Designing a minibinder against an Aliiroseovarius zinc- or iron-chelating domain-containing protein

The target is a zinc- or iron-chelating domain-containing protein from Aliiroseovarius.

Target sequence: MTSPPDPQDMSALVADCAACAGLCCVAPGFDAGDDFAFDKRALAPCRHLGDDNLCRIHETLEDQGFPGCARFDCKGAGPYVMTHIFPRKRWRKDRETLEAIAEAYRRMRAICDMIELFRAAERLPLSPAQETARRDMLDRLLPRPAWTADTLAQAEQGGILSDARAVLSGFRDAATRHQVLRPPCPEHRLS

Starting binder sequence: MKMTVKDFILKYAIQGGAPPSNFADPNEEGVSYEEAKKSAVEWYKEMTGEEKSINELYKEYKK

This is the structural model for those sequences.
């Protein structure tokens, strides 16, 4: 029997997309256009979502008119919701369960976006105080114990995303220095 | 020195731009998906002087 996943280890959650119960194909809505071949309302399961919670056309998304889905990355939000927030629930059970899961998913996606940015900010020339603020914000975004539906709602209502954006804005000077002080991307150095 | 797409995305977000997920999925409230894509492309051009499509930005971001 495996140990329960660490709620702060998002890399393991990203690697296990099968654990997300197909939430990316259920919760978001999209409009027909260049990126999606048909309209889909939020909370309506996509017609290409299989019973195994995998997209039937995943390998041909762009050719089938879904480049928006090919670009999509929930950054671990789906697996987190289904592993830590609703571990014994299935969105197919009833509408109330689907709505609760989808709401947590929407909130967790915003959290995951901020986590990605705060991890990326490690490469900026931050002061010690700024580095402390970066790590402190990451700890708030990925708490122990894991988010619940209620604590996620409370954090969003309490302005965690606004707080994250304010901390991130404070890195503006370091971001400017990053262009001057750091070498090009390793790919630019190869030849 | 050219700015990488990863550096662009971080700097764009620092300036108040939409988080990276708005490149790839609709936002049903607030900034629309099409507006988010257009803004990222326009800001990339303003910051770097280069034009890249949303698909080019996303592919380079994920590298």
């Amino acid at each position: 029997m495996t140990s329960p996943p660490d709620p702060q280890d998002m890399s393991a959650l990203v690697a296990d997309c099968a654990a997300c119960a197909g939430l990316c194909c259920v919760a978001p809505g999209f409009d027909a256009g260049d990126d999606f071949a048909f309209d889909k309302r939020a909370l309506a399961p996509c017609r290409h979502l299989g019973d195994d919670n995998l997209c039937r056309i995943h390998e041909t998304l762009e050719d089938q008119g879904f480049p928006g889905c090919a670009r999509f990355d929930c950054k671990g939000a789906g697996p987190y919701v289904m592993t830590h927030i609703f571990p014994r629930k299935r969105w197919r059970k009833d509408r109330e369960t689907l709505e609760a899961i989808a709401e947590a998913y929407r909130r967790m996606r915003a959290i995951c976006d901020m986590i990605e940015l705060f991890r990326a900010a490690e490469r900026l020339p931050l002061s010690p105080a700024q580095e402390t603020a970066r790590r402190d914000m990451l700890d708030r975004l990925l708490p122990r114990p894991a988010w619940t539906a209620d604590t996620l709602a409370q954090a969003e209502q309490g302005g965690i995303l606004s707080d994250a954006r304010a901390v991130l804005s404070g890195f503006r000077d370091a971001a400017t220095r990053h262009q001057v002080l750091r070498p090009p991307c390793p790919e630019h150095r190869l030849s | 020195m050219k700015m990488t797409v990863k550096d662009f995305i971080l700097k764009y977000a620092i300036q108040g731009g939409a988080p990276p997920s708005n490149f790839a999925d609709p936002n049903e409230e607030g900034v629309s998906y099409e507006e988010a894509k257009k803004s990222a492309v326009e800001w990339y051009k303003e910051m770097t002087g280069e034009e890249k499509s949303i698909n080019e930005l996303y592919k380079e971001y994920k590298k």

All structures and binding effects described here are computed, and none has been measured at the bench.

The first mutant is A18V, at a binder loop alanine with no lasting contact with the target. The predicted effect is positive, and the mutant becomes the baseline. The valine makes no lasting contact either, although binder M1 now rests against target R182. The benefit may be indirect, perhaps from a branched side chain restraining the loop.

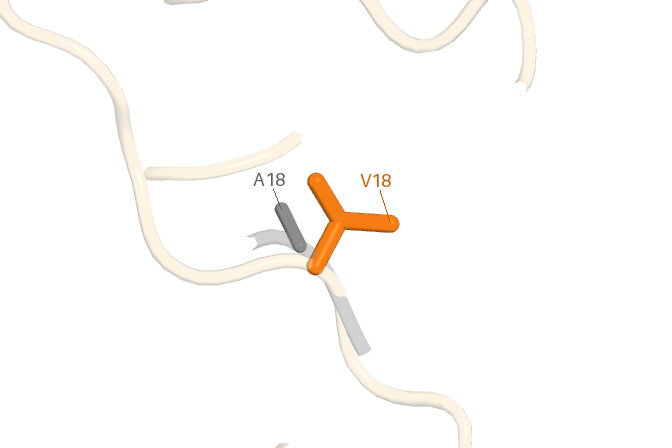
A18V, with the old side chain gray and the new one orange; target residues, blue in the close-ups, are too distant to appear here. Dashes in these pictures mark polar contacts in a single prediction; only those that persist from model to model count as bonds in the text.

N22D puts a charge on a loop asparagine that lies against target F72. The calculation strongly disfavors it and finds no reliable placement for the binder. Since the two side chains are nearly the same shape, the likely problem is the cost of stripping water from a carboxylate beside a nonpolar surface.

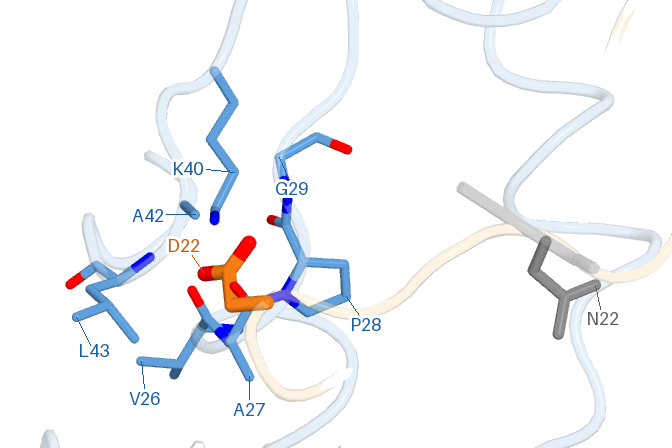
N22D laid onto the baseline pose, near target residues including A27, P28, G29 and K40.

D25R reverses the charge of a loop residue that has no persistent target partner in the baseline. The predicted effect is negative. The arginine forms a salt bridge with target D113 but approaches the positive R109, and the binder shifts. Despite some new contacts, binder L10, A13 and I14 lose target A121, L117 and L168, respectively, which probably outweighs the gains.

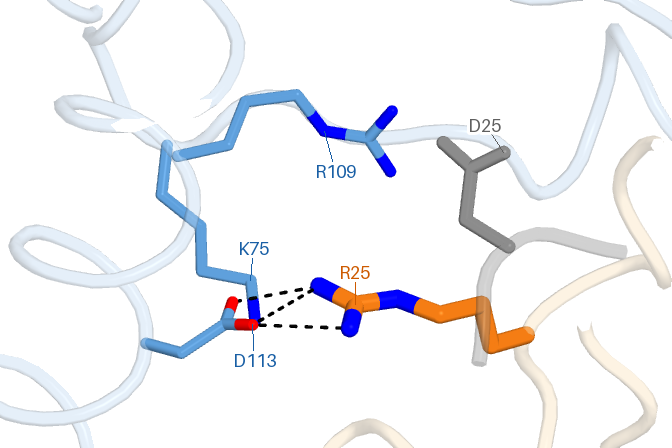
D25R with target K75, R109 and D113, the old binder laid onto the new pose.

In N22E/E29K/Y33H/E34D, binder N22 starts against target F72, and E29 is free of the target. Binder Y33 hydrogen bonds to target D35 and R71 and touches F36, while binder E34 sits near that same D35. This mutant is heavily disfavored. None of the new residues holds a contact, the pose moves, and binder L10 leaves target A121 and L124. Losing the tyrosine and again placing an acid at 22 are both plausible causes.

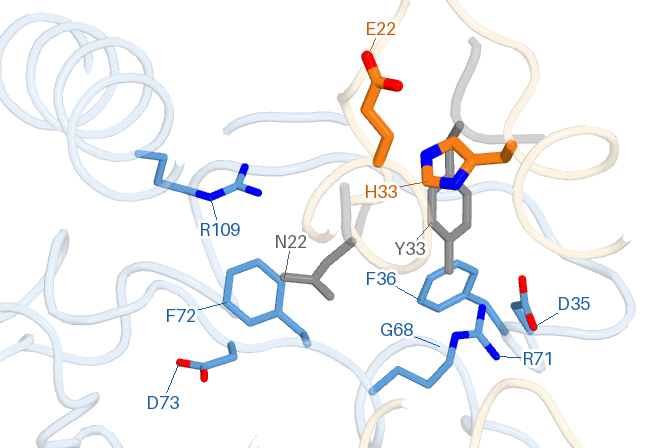
Y33H and N22E, with target residues including D35, F36, R71 and F72.

A13P/E29D/K37Q/K59A alters the unengaged binder E29, the A13 that touches target L117, and two lysines, K37 and K59, that pair with target D35 and E62. The predicted effect is large and negative. The binder docks differently, with all four positions out of steady contact. Proline may distort the first helix, but that cannot be separated from the loss of the salt bridges.

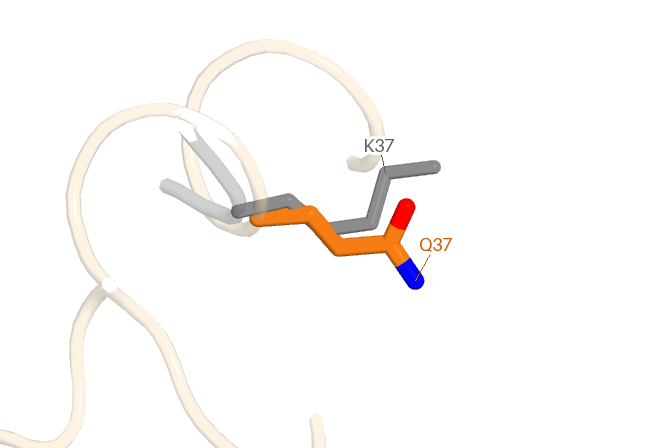
K37Q, with the old binder laid onto the new pose and no target residue near enough to draw.

A40M lengthens a side chain in the binder's second helix that does not engage the target. The calculation favors it, and it joins A18V in the baseline. The methionine also stays off the target, but binder K62 gains packing against target R71 and a hydrogen bond to its backbone. Better filling of the binder's interior might be adjusting how its helices sit.

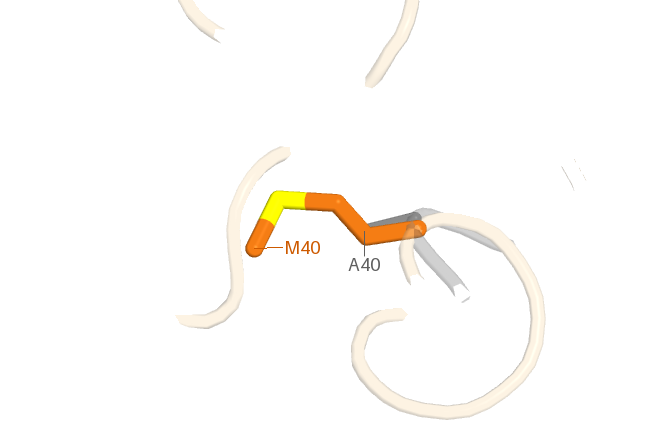
A40M, with no target residue within drawing range.

Next comes K11I/A13S/I14F/K62S. Binder K11 lies on target A175 and Q179, A13 on target L117, and I14 among target L168, F171, R172 and A175. Binder K62 hydrogen bonds to the target backbone at A70 and R71. The combination is strongly disfavored. The phenylalanine reaches target A121 and L124 but gives up F171 and R172, binder L10 loses target A121, and S62 holds nothing. The ring may crowd L10, though the lost backbone bonds could matter as much.

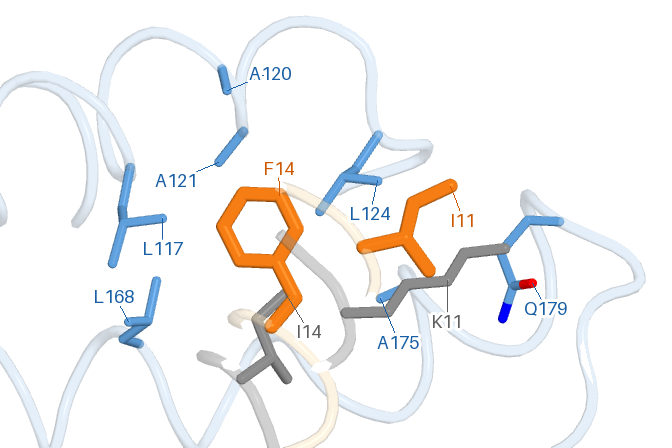
I14F and K11I, with target residues including A121, L124, L168, A175 and Q179.

L10D replaces a first-helix leucine nestled among target L117, A120, A121 and L124. Its predicted effect is sharply negative, and no dependable complex emerges. Those side chains are all nonpolar, so aspartate presumably sacrifices packing while bringing a charge they cannot compensate.

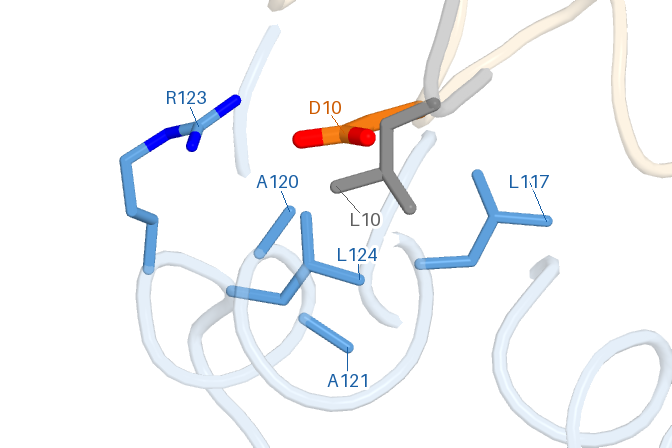
L10D laid onto the baseline pose, with target L117, A120, A121, R123 and L124.

In the binder's third helix, N55Y exchanges an asparagine that hydrogen bonds to target R71. The calculation disfavors this. The tyrosine bonds to target D35 instead and leans on P67, suggesting that a long side chain overshoots a more useful partner.

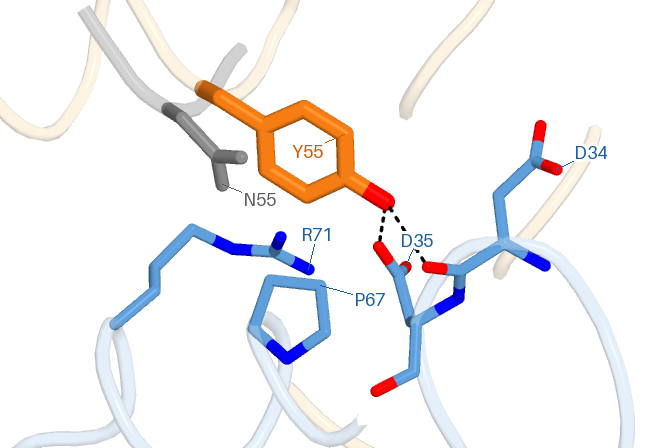
N55Y beside target D34, D35, P67 and R71.

F23I changes a loop phenylalanine that shows no consistent target contact at this stage. The predicted effect is negative. Isoleucine does touch target P28 and F72, but the binder moves and its K62 loses the bond to the backbone of target R71. The local gain may come at the expense of the overall fit.

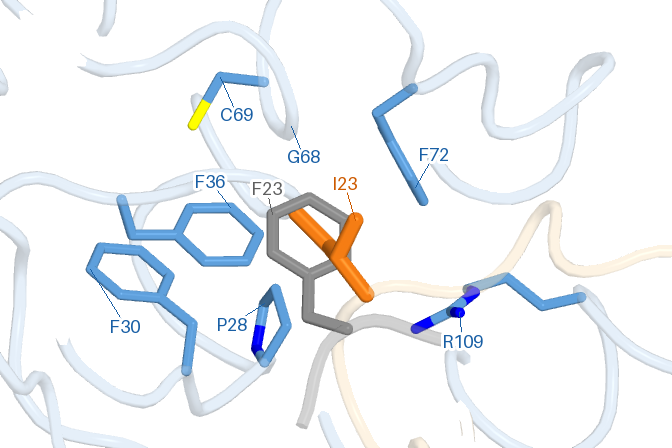
F23I, with target residues including P28, F30, F36 and F72.

D7E/Q15A/Y33F/K59D involves binder D7 and K59, which pair with target R123 and E62, and Q15, which grazes target R172. Binder Y33 rests on target D35 and F36 and bonds to R71. The mutant is disfavored by the calculation. Both salt bridges disappear, and F33, lacking the hydroxyl, loses the hydrogen bond and only brushes its other partners. Any of these losses could contribute. Notably, keeping the charge at 7 does not preserve its pairing here.

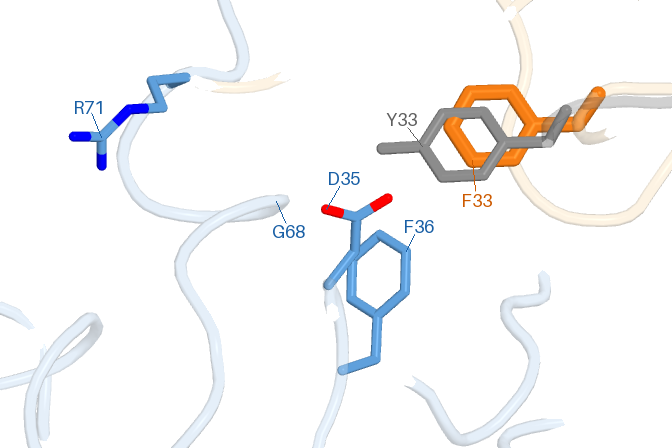
Y33F with target D35, F36, G68 and R71.

Q15A/E28D/Y33W/N55D revisits binder Q15 and Y33, along with E28, which pairs with target R165, and N55, which bonds to target R71. The predicted effect is strongly negative. In a shifted pose, W33 bonds to target D35 and D55 forms a salt bridge with target R71, but the packing on target F36 is gone and D28 has no partner. Aspartate may be too short at 28, or tryptophan too bulky at 33.

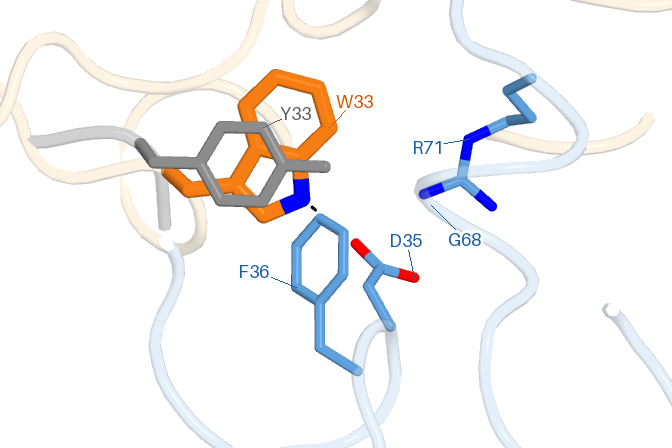
Y33W with target D35, F36, G68 and R71.

E28Q alone neutralizes the loop glutamate paired with target R165. The calculation disfavors it by a wide margin. The binder shifts, and the glutamine merely skims target R109. Because side-chain length is preserved, this points to the salt bridge as an anchor for the loop, consistent with the aspartate mutant.

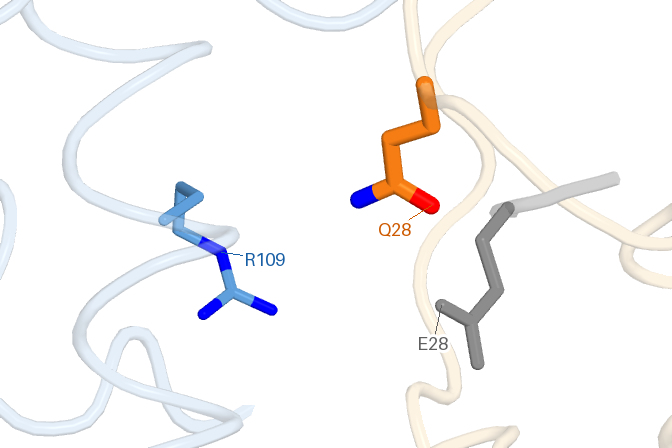
E28Q and target R109, with the old binder laid onto the new pose.

In S21D/A24E/E29R/N55S, binder S21 starts out bonded to target D113 and, through a backbone hydrogen bond, to R109. Binder A24 and E29 have no regular partners, and N55 bonds to target R71. The predicted effect is positive, so all four substitutions enter the baseline. D21 keeps the backbone bond and adds a salt bridge to target K75, E24 meets target P28, R29 lies along target R165, and S55 retains the bond to target R71. The added contacts apparently outweigh having D21 near the acidic target D113 and E116, and R29 beside another arginine, but no single substitution can take the credit.

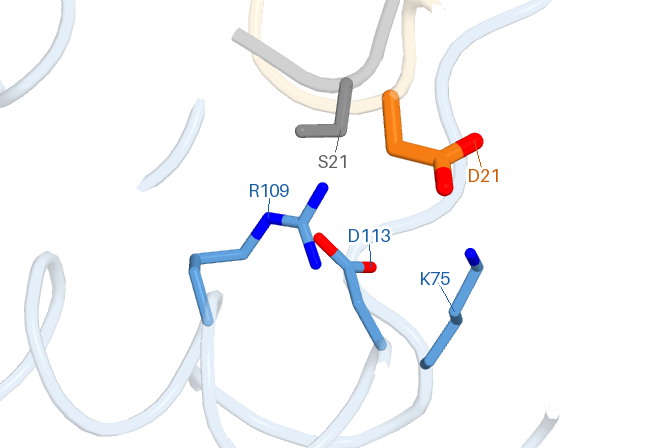
S21D with target K75, R109 and D113.

I14D swaps the first-helix isoleucine seated among target L168, F171, R172 and A175. It is strongly disfavored, and the calculation cannot place the binder with confidence. As at position 10, a charge probably cannot stand in for hydrophobic packing, even with an arginine nearby.

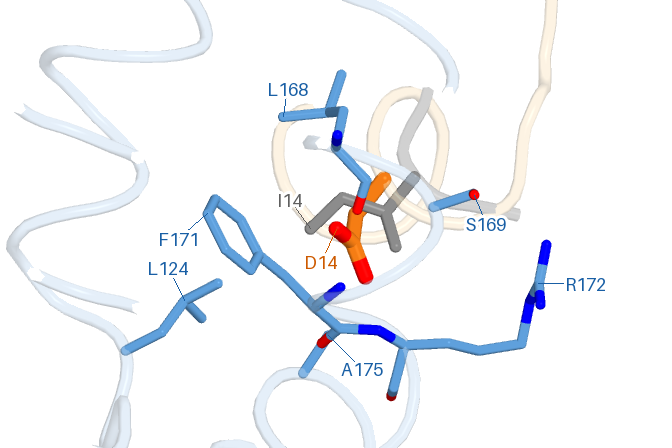
I14D laid onto the baseline pose, with target residues including L168, F171, R172 and A175.

K6L/A13L/F23D/S55L changes binder K6, in glancing contact with target R123, A13 on target L117, and S55, bonded to target R71. Binder F23 by now sits among target P28, F30, F36 and F72. The predicted effect is very negative, with no trustworthy pose to inspect. Putting aspartate into that aromatic pocket is a likely cause, though the leucines may contribute.

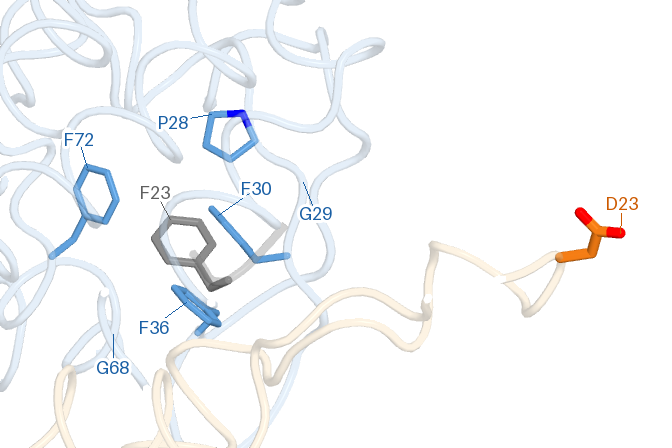
F23D laid onto the baseline pose, with target residues including P28, F30, F36 and F72.

The best design is A18V/S21D/A24E/E29R/A40M/N55S. The calculation strongly favors it over the start and models its interface with confidence.

Final binder sequence: MKMTVKDFILKYAIQGGVPPDNFEDPNERGVSYEEAKKSMVEWYKEMTGEEKSISELYKEYKK

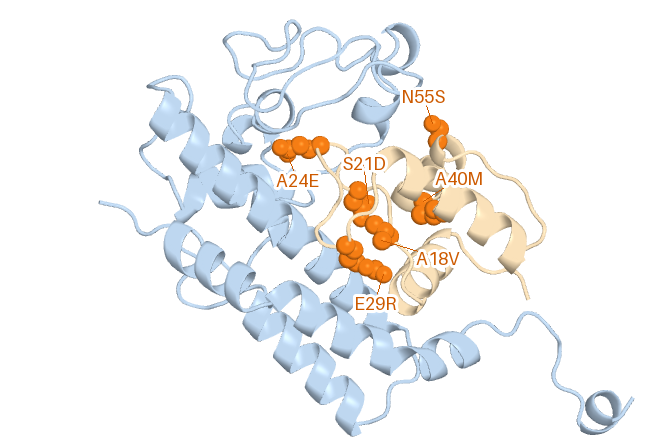
The final complex, with the target pale blue, the binder pale orange and side chains that differ from the start as orange spheres.

Against this target, the predictions favor nonpolar side chains at two sites. Binder L10, A13 and I14 cover the target's helical surface around L117, L124, L168 and F171, while binder F23 occupies the pocket of target P28, F30, F36 and F72.

Around these, they favor glutamate at binder 28 for target R165, and a small hydrogen-bonding residue at 55 for target R71. With less certainty, since they changed only in groups, they support binder Y33 against target D35, F36 and R71, binder K62 on the target backbone, and salt bridges from binder D7, D21 and K37 to target R123, K75 and D35. Valine at 18 and methionine at 40 appear to help indirectly.

The calculation disfavors aspartate at binder 10, 14 and 22, and probably 23, as well as isoleucine at 23, arginine at 25 and tyrosine at 55. Those last three each make new contacts while giving up established ones, a trade the predictions do not reward here.